# Changing a nanobody against a DUF961 protein

Our target is a DUF961 domain-containing protein from Bacillota: MQITLTKEQVKEAFGELRFMGADNCYRYDKDSKKKTEEVEALKLHLGSMKIGNSVDIRLEATELPKIEPYAVVELEEPVYAPYVQRGNFPVLVEKITCKGIRPVPNKNM

Our starting binder is a nanobody, numbered sequentially along its chain: QLQLVESGGGLVQAGGSMRLSCAASRNDGVSATGWHRQAPGKQRELVAKISDKGAGYADSVKGRFTISRDNTKNTVYLQMNSLKVEDTAVYYCAAFDSKKQKMYWGQGTQVTVSS

Predicted complex (target, then binder):
């Protein structure tokens, strides 16, 4: 089950989110079961000062706009899409994806 | 690969001062540097940051801590004054590589404030 989060819900959960960086998510080749060099998405590393934690969010885009480090950001169309991680003890993994990210006009720390 | 080395930590009495240093192995592409800290049993938090647009601080350290940058030495400093026991933590330097749009982290330096 997937739920699109409102801006208010994101703010209630994380407070201000700050850009900390991003990594490439590479496409897996179905036949070889190995990573390719094709970027299919970005893994955003965002800081939440409310919960004091880094939050990883998948951006469904292959290009990142220019964002200053530590800048406060807003997410476009964030979706809460949890899944159960397989294993001896199933664990609920909370996952958030989004369609976009943009910096918010400046409020310094 | 950008490498960061923190130094200057140690034991200090409450009310004392200490300066941390973060030396970068290369200066190319570094557009911002921040100090984070992680106290035992707690999550890492941003303490101070500096870029060409200026410096910023967490509310808990405003007026006590000062971040500064020496571009000729590729080094960023955190001057910590009026230290409190709650400032006890491992302090990590992080620098943003604007070419790769990615942050790199140091190994950390322990700061212990005794009462």
């Amino acid at each position: 089950m997937q739920i699109t989060l409102t801006k208010e819900q994101v703010k209630e959960a994380f407070g201000e989110l700050r850009f900390m960086g991003a990594d490439n998510c590479y496409r897996y080749d179905k036949d070889s079961k190995k990573k390719t060099e094709e970027v299919e998405a970005l893994k955003l590393h965002l800081g939440s000062m409310k919960i004091g934690n880094s939050v990883d969010i998948r951006l469904e885009a292959t290009e990142l706009p220019k964002i200053e480090p530590y800048a406060v950001v807003e997410l476009e169309e964030p979706v809460y899409a949890p899944y159960v991680q397989r294993g001896n003890f199933p664990v609920l993994v909370e996952k958030i994806t989004c369609k976009g990210i943009r910096p918010v006009p400046n409020k310094n720390m | 690969q950008l490498q960061l080395v923190e130094s200057g930590g140690g034991l200090v009495q409450a009310g004392g001062s200490m300066r941390l240093s973060c030396a970068a192995s290369r200066n190319d592409g570094v557009s911002a540097t921040g100090w984070h800290r992680q106290a035992p049993g707690k999550q890492r938090e941003l303490v101070a940051k500096i870029s060409d647009k200026g410096a910023g601080y967490a509310d808990s350290v405003k007026g006590r801590f000062t971040i500064s940058r020496d571009n000729t030495k590729n080094t960023v400093y955190l001057q910590m004054n009026s230290l409190k026991v709650e400032d006890t933590a491992v302090y990590y330097c992080a620098a943003f590589d604007s070419k790769k749009q990615k942050m790199y982290w140091g190994q950390g330096t322990q700061v212990t404030v005794s009462s």

Every structure here is a model of the two proteins together, and every outcome is a prediction rather than a measurement.

## 1. Y57F+F96D

In silico, Y57F+F96D should lower affinity relative to the starting design, our current lead. In that design, binder F96 in CDR3 rests against target P69, while binder Y57 only grazes target M109. The mutant cannot be placed reliably, but trading an aromatic ring for a charge plausibly spoils a nonpolar contact.

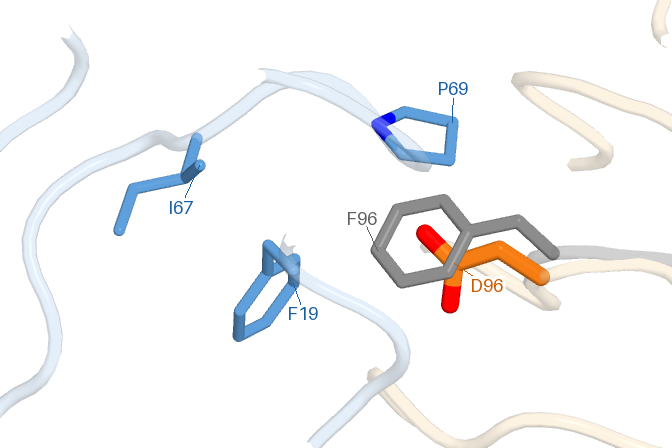
F96D laid onto the earlier pose near target F19, I67 and P69, with the old side chain gray, the new one orange and target residues blue. The close-ups each come from a single predicted structure, whose polar contacts are dashed; the text follows the consensus of the predictions, so the two can differ.

## 2. A94I+K102I

With A94I+K102I in place, the binder is predicted to fall far short of the current lead. Within CDR3, A94 brushes target Y70 and K102 has no lasting partner. We get no dependable model of the mutant, so we can only suspect that isoleucine crowds the tyrosine.

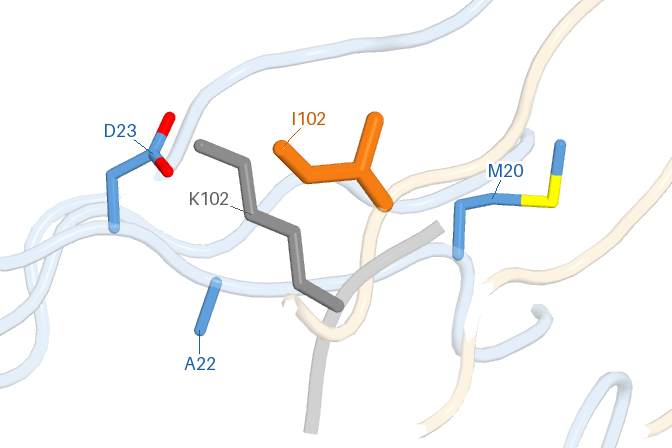
K102I, with target M20, A22 and D23.

## 3. G34R+A94V

The computed binding call for G34R+A94V is a large loss. Binder G34 and A94 are both tiny, and both just reach target Y70. There may be little room here for a long, charged arginine and a branched valine, though the mutant's placement is uncertain.

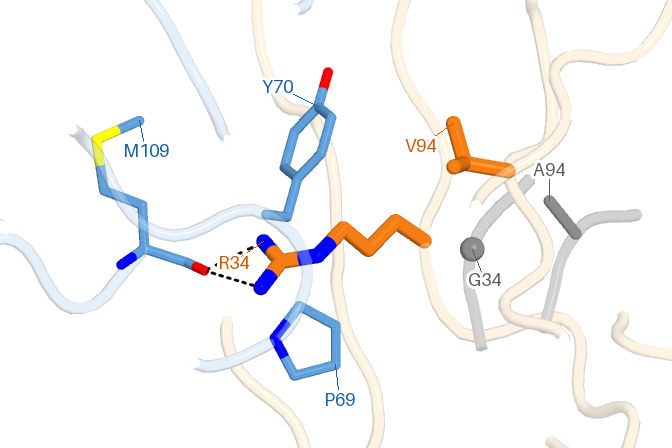
G34R+A94V, with target P69, Y70 and M109.

## 4. F96V+K102G

The binder with F96V+K102G is predicted to be comparable to the current lead. Its pose shifts: position 96 leaves target P69 for M20 and Y70, and binder G102 skims target S54. Hydrogen bonds appear from the binder's A94 backbone to target Y70, and from binder Q101 to target D23 and the A22 backbone. These new bonds bring no net gain, and we keep the starting design.

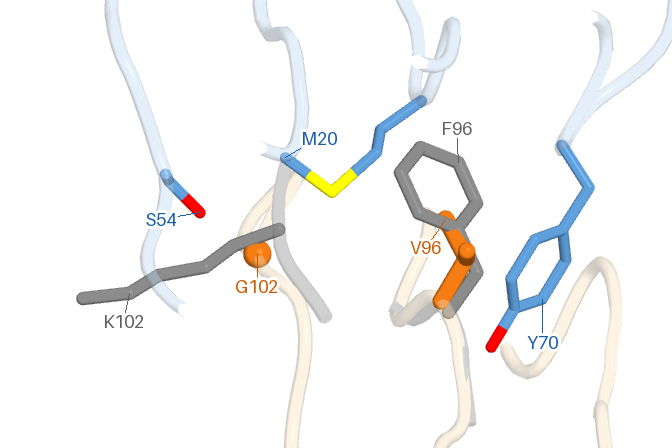
F96V+K102G near target M20, S54 and Y70, with the old binder laid onto the new pose.

## 5. T33I+A58H

For T33I+A58H, predicted affinity shows no real departure from the current lead. Binder T33 in CDR1 loses a faint contact with target Y70, and binder A58 in CDR2 loses one with target M109. Neither replacement finds a steady partner, suggesting that those contacts matter little. Neither change is kept.

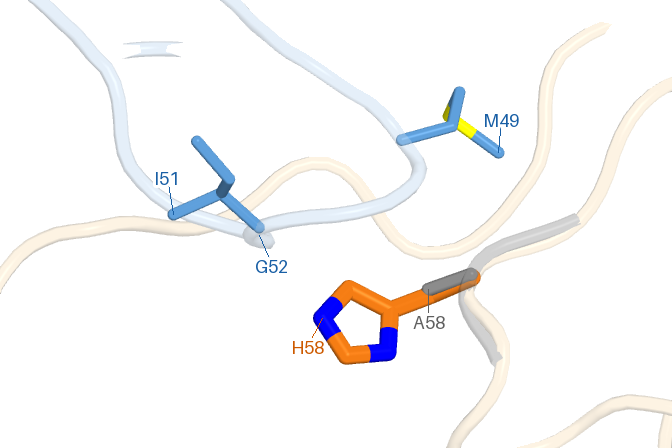
A58H near target M49, I51 and G52, with the old binder laid onto the new pose.

## 6. T33V+F96V

Carrying T33V+F96V, the nanobody is expected to bind much like the current lead, which stays. Again the pose shifts, taking position 96 from target P69 to M20 and Y70, while binder V33 has no steady contact. Binder Q101 meets target G21 and binder W105 meets target M49, but binder A32 leaves target P69. Gains and losses may simply cancel.

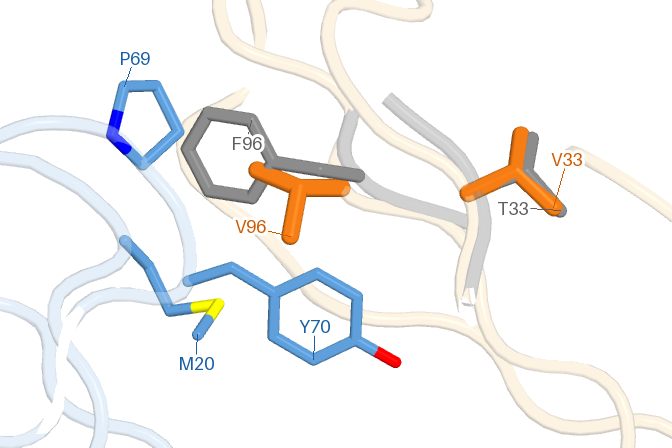
T33V+F96V near target M20, P69 and Y70, with the old binder laid onto the new pose.

## 7. A32F+F96L

In silico, A32F+F96L should weaken binding. Binder A32 and F96 share target P69 as a packing partner, so enlarging one while reshaping the other could upset their joint fit. Without a trustworthy pose for the mutant, that remains a guess.

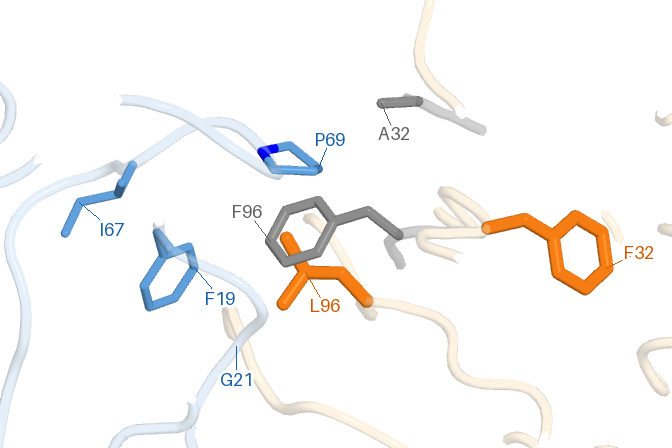
A32F+F96L, with target F19, G21, I67 and P69.

## 8. K49M+M103Y

With K49M+M103Y in place, the modelled binder underperforms the current lead. Binder K49 lies against target Y70 and M109, and binder M103 against target M20 and Y70. The mutant has no clear placement. Either losing lysine's amine or swapping flexible methionine for a rigid ring could be responsible.

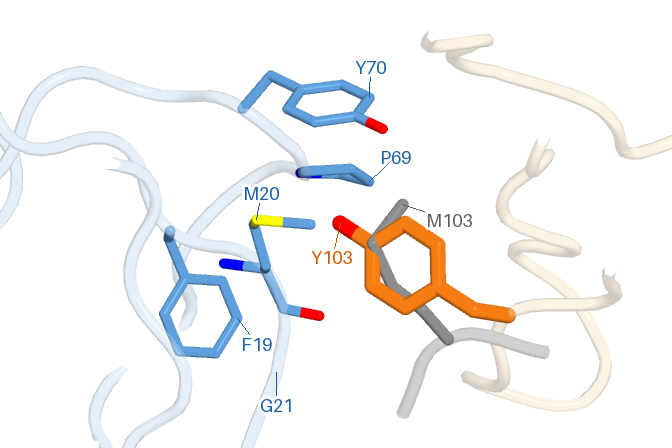
M103Y, with target F19, M20, G21, P69 and Y70.

## 9. T33V+F96S

The computed binding call for T33V+F96S is a large gain, and this becomes our current lead. The pose shifts, with position 96 moving from target P69 to M20 and Y70, and binder V33 making no steady contact. Binder Q101 gains packing against target G21 and a hydrogen bond to the A22 backbone. Binder S31 replaces A32 against target P69, and binder L46 leaves target Y70.

Now recall mutant 6, which differs only in having valine at 96. Serine is what separates the two outcomes. Its smaller, polar side chain may let CDR3 settle more comfortably.

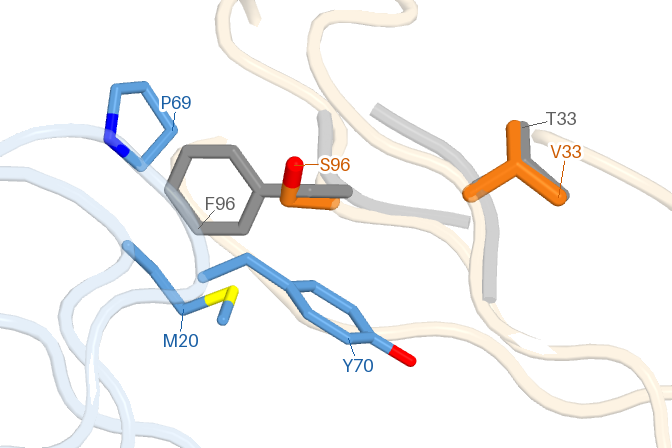
T33V+F96S near target M20, P69 and Y70, with the old binder laid onto the new pose.

## 10. Y57H+A94S

The binder with Y57H+A94S is predicted to be a much weaker hit than the current lead. Binder H57 remains peripheral, skimming target N108 and M109. Binder S94 turns a faint contact with target Y70 into backbone and side-chain hydrogen bonds, and binder L46 gains packing. However, binder H36 loses its own bond to that tyrosine, and binder S31 leaves target P69. Perhaps the new bonds displace a more valuable one.

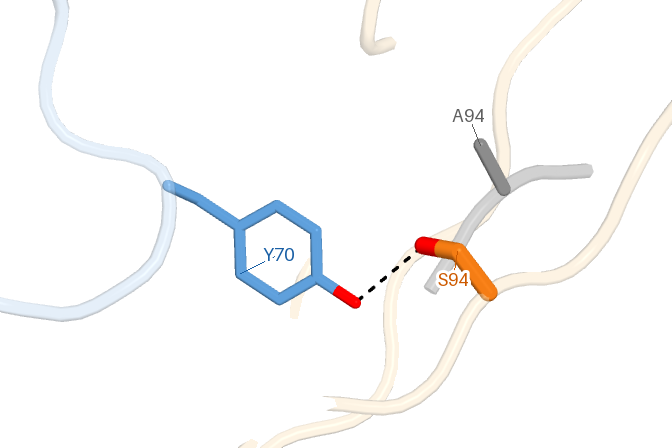
A94S, with target Y70.

## 11. Y57F+Q101I

For Y57F+Q101I, predicted affinity declines sharply. Binder Y57 hardly reaches target M109, but binder Q101 packs against target G21 and H45 and hydrogen-bonds to D23 and the A22 backbone. Isoleucine's side chain cannot make those bonds. That is the likelier cause, although the changes come together and the new pose is unresolved.

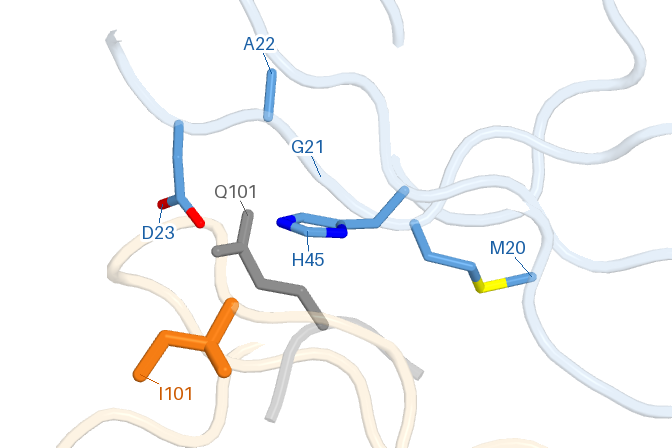
Q101I, with target M20, G21, A22, D23 and H45.

## 12. S96F+D97N

Carrying S96F+D97N, the nanobody is expected to bind far more weakly than the current lead. Binder S96 nestles against target M20 and Y70, while binder D97 has no regular partner. No reliable pose emerges, but restoring the bulky ring may undo the fit that serine allows.

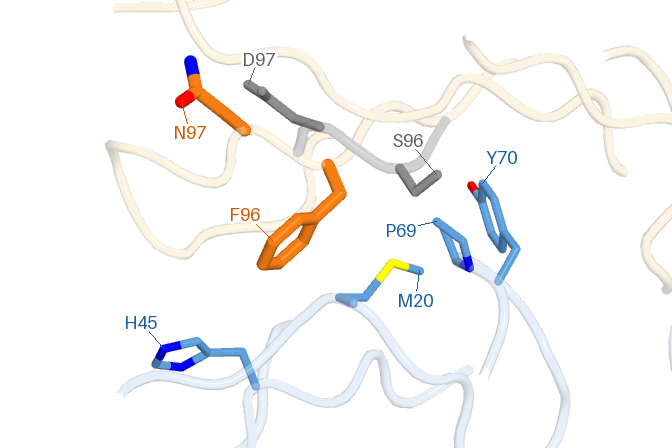
S96F+D97N, with target M20, H45, P69 and Y70.

## 13. A32V+G56S

In silico, A32V+G56S should raise affinity, and we carry both changes forward. Binder V32 in CDR1 keeps alanine's contact with target Y70, while binder S56, like glycine, only grazes target M109. Binder H36 and L46 gain packing against target Y70, and L46 also against target R18, as binder S31, K49 and K53 give some up. A snugger nonpolar surround for the tyrosine may explain the gain, but neither change is tested alone.

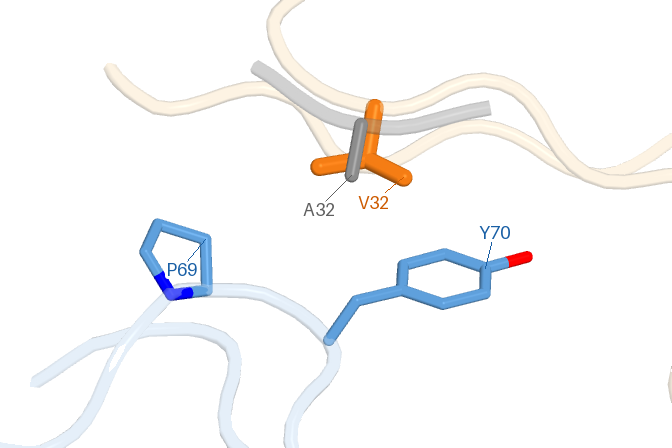
A32V, with target P69 and Y70.

## 14. K49T+K102W

With K49T+K102W in place, the binder is predicted to trail the current lead badly. Binder K49 hydrogen-bonds to the target's N108 backbone and lies against M109; the shorter threonine meets target Y70 instead. Binder position 102 trades glancing contacts with target M20 and S54 for one with P69. The whole pose differs, perhaps because the lysine anchor is gone.

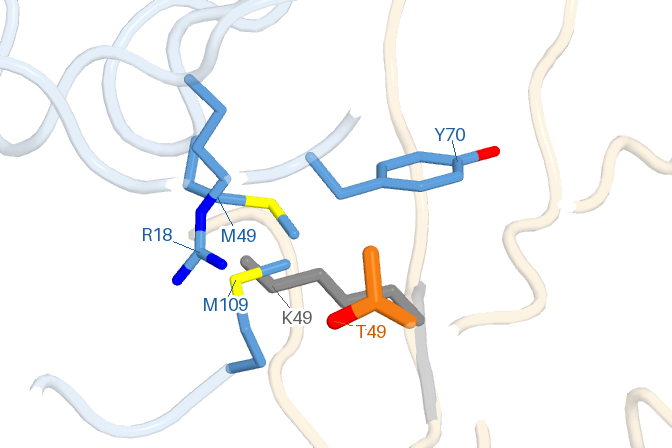
K49T near target R18, M49, Y70 and M109, with the old binder laid onto the new pose.

## 15. Y57R+A94L

The computed binding call for Y57R+A94L is a loss. Binder position 57 still only brushes target M109. Binder L94 reaches further than alanine, pressing against target M49 and Y70. Other contacts appear too, but binder H36 loses its packing against both residues, and binder L46 against Y70. Leucine seems to take space that these framework residues use better.

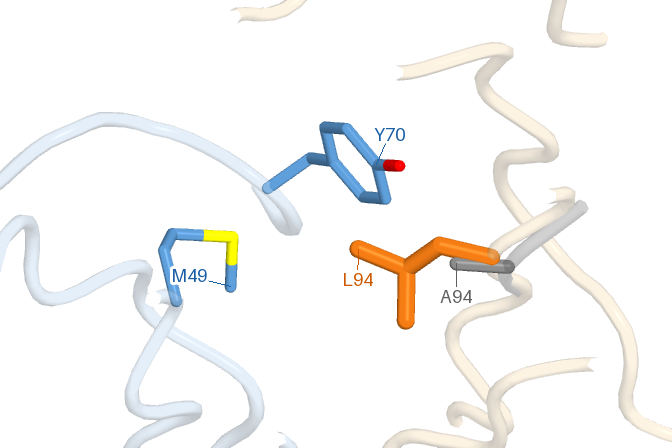
A94L, with target M49 and Y70.

## 16. S31D+S96F

The binder with S31D+S96F is modelled as a far weaker hit than the current lead. Binder position 31 has no steady partner before or after, and F96 keeps serine's neighbours, target M20 and Y70. Binder K49 loses its hydrogen bond to target N108, while the binder's M103 backbone gains one to target S54. These contacts do not readily explain so large a drop.

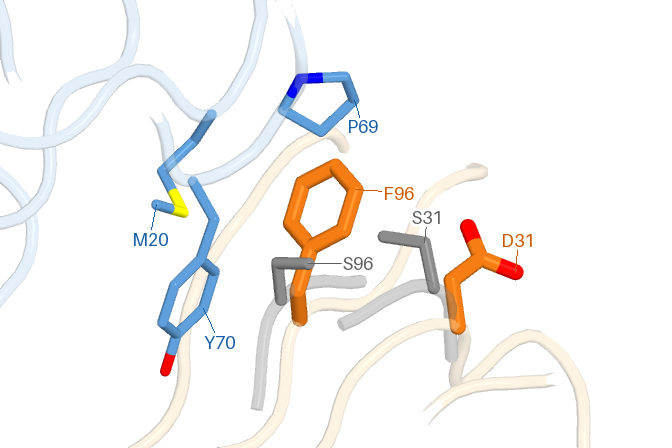
S31D+S96F, with target M20, P69 and Y70.

## 17. V32A+S96F

For V32A+S96F, predicted affinity falls steeply. With these starting residues restored, the pose shifts: binder position 32 moves from target Y70 to P69, and position 96 from target M20 and Y70 to F19 and P69. Despite new contacts elsewhere, binder H36 loses target M49, L46 loses target R18, and K49 loses its bond to target N108. The pair appears to influence how the whole nanobody sits.

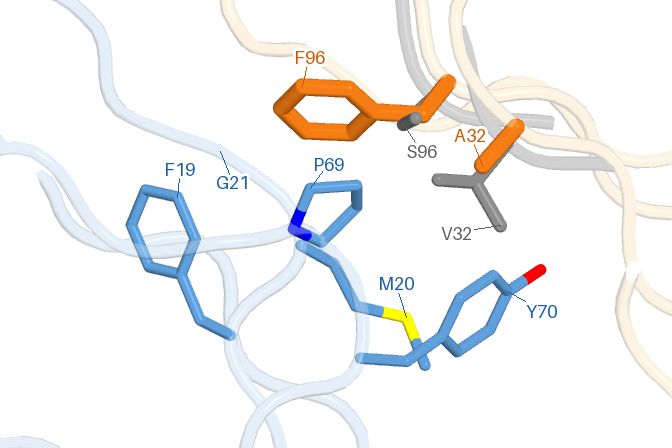
V32A+S96F near target F19, M20, G21, P69 and Y70, with the old binder laid onto the new pose.

## 18. G34D+S96K

Carrying G34D+S96K, the nanobody is expected to be a much poorer binder than the current lead. Binder G34 borders target Y70, and binder S96 sits against target M20 and Y70. The mutant's pose is uncertain, but burying charges on this largely nonpolar patch is probably costly.

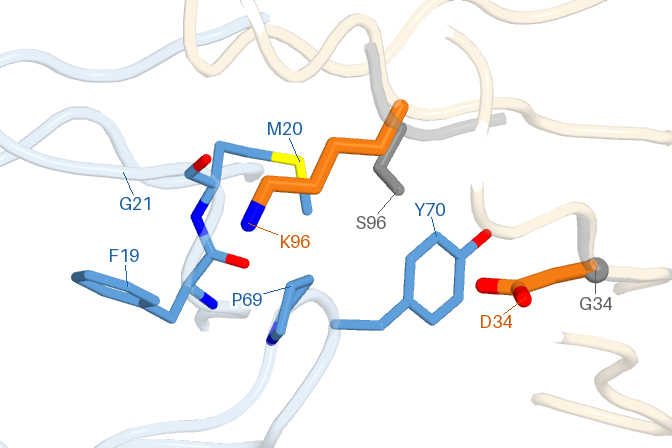
G34D+S96K laid onto the earlier pose near target F19, M20, G21, P69 and Y70.

## What this target wants

Our best design is mutant 13, carrying A32V+T33V+G56S+F96S. It is predicted to bind far better than the start, with a confidently modelled interface.

Here is its sequence: QLQLVESGGGLVQAGGSMRLSCAASRNDGVSVVGWHRQAPGKQRELVAKISDKGASYADSVKGRFTISRDNTKNTVYLQMNSLKVEDTAVYYCAASDSKKQKMYWGQGTQVTVSS

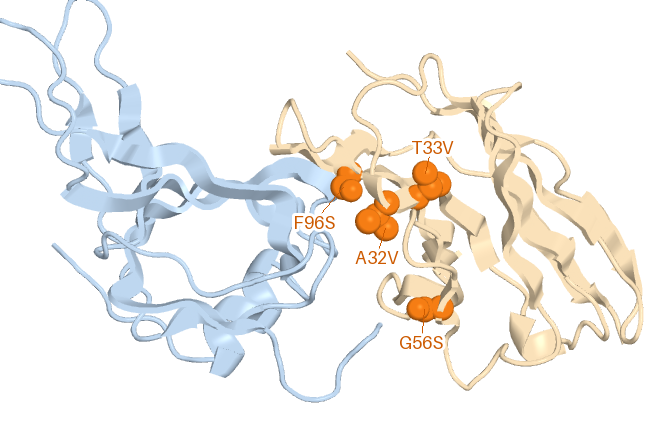
The final complex, with the target pale blue, the binder pale orange and the side chains of A32V+T33V+G56S+F96S as orange spheres.

The predictions favor a binder that surrounds target Y70 with nonpolar V32, L46 and M103, a hydrogen-bonding H36, and a small serine at 96 that also meets target M20. Nearby, binder W105 rests against target M49.

Around that core, they favor polar side chains with reach: binder Q101 for target A22 and D23, binder K49 for the target's N108 backbone, and binder K53 for a salt bridge with target E68.

The cautions are less certain, because the changes come in pairs. Still, the predictions favor keeping binder G34 and A94 as they are, preserving the hydrogen bonds from 36, 49 and 101, and avoiding bulky or charged side chains at 96.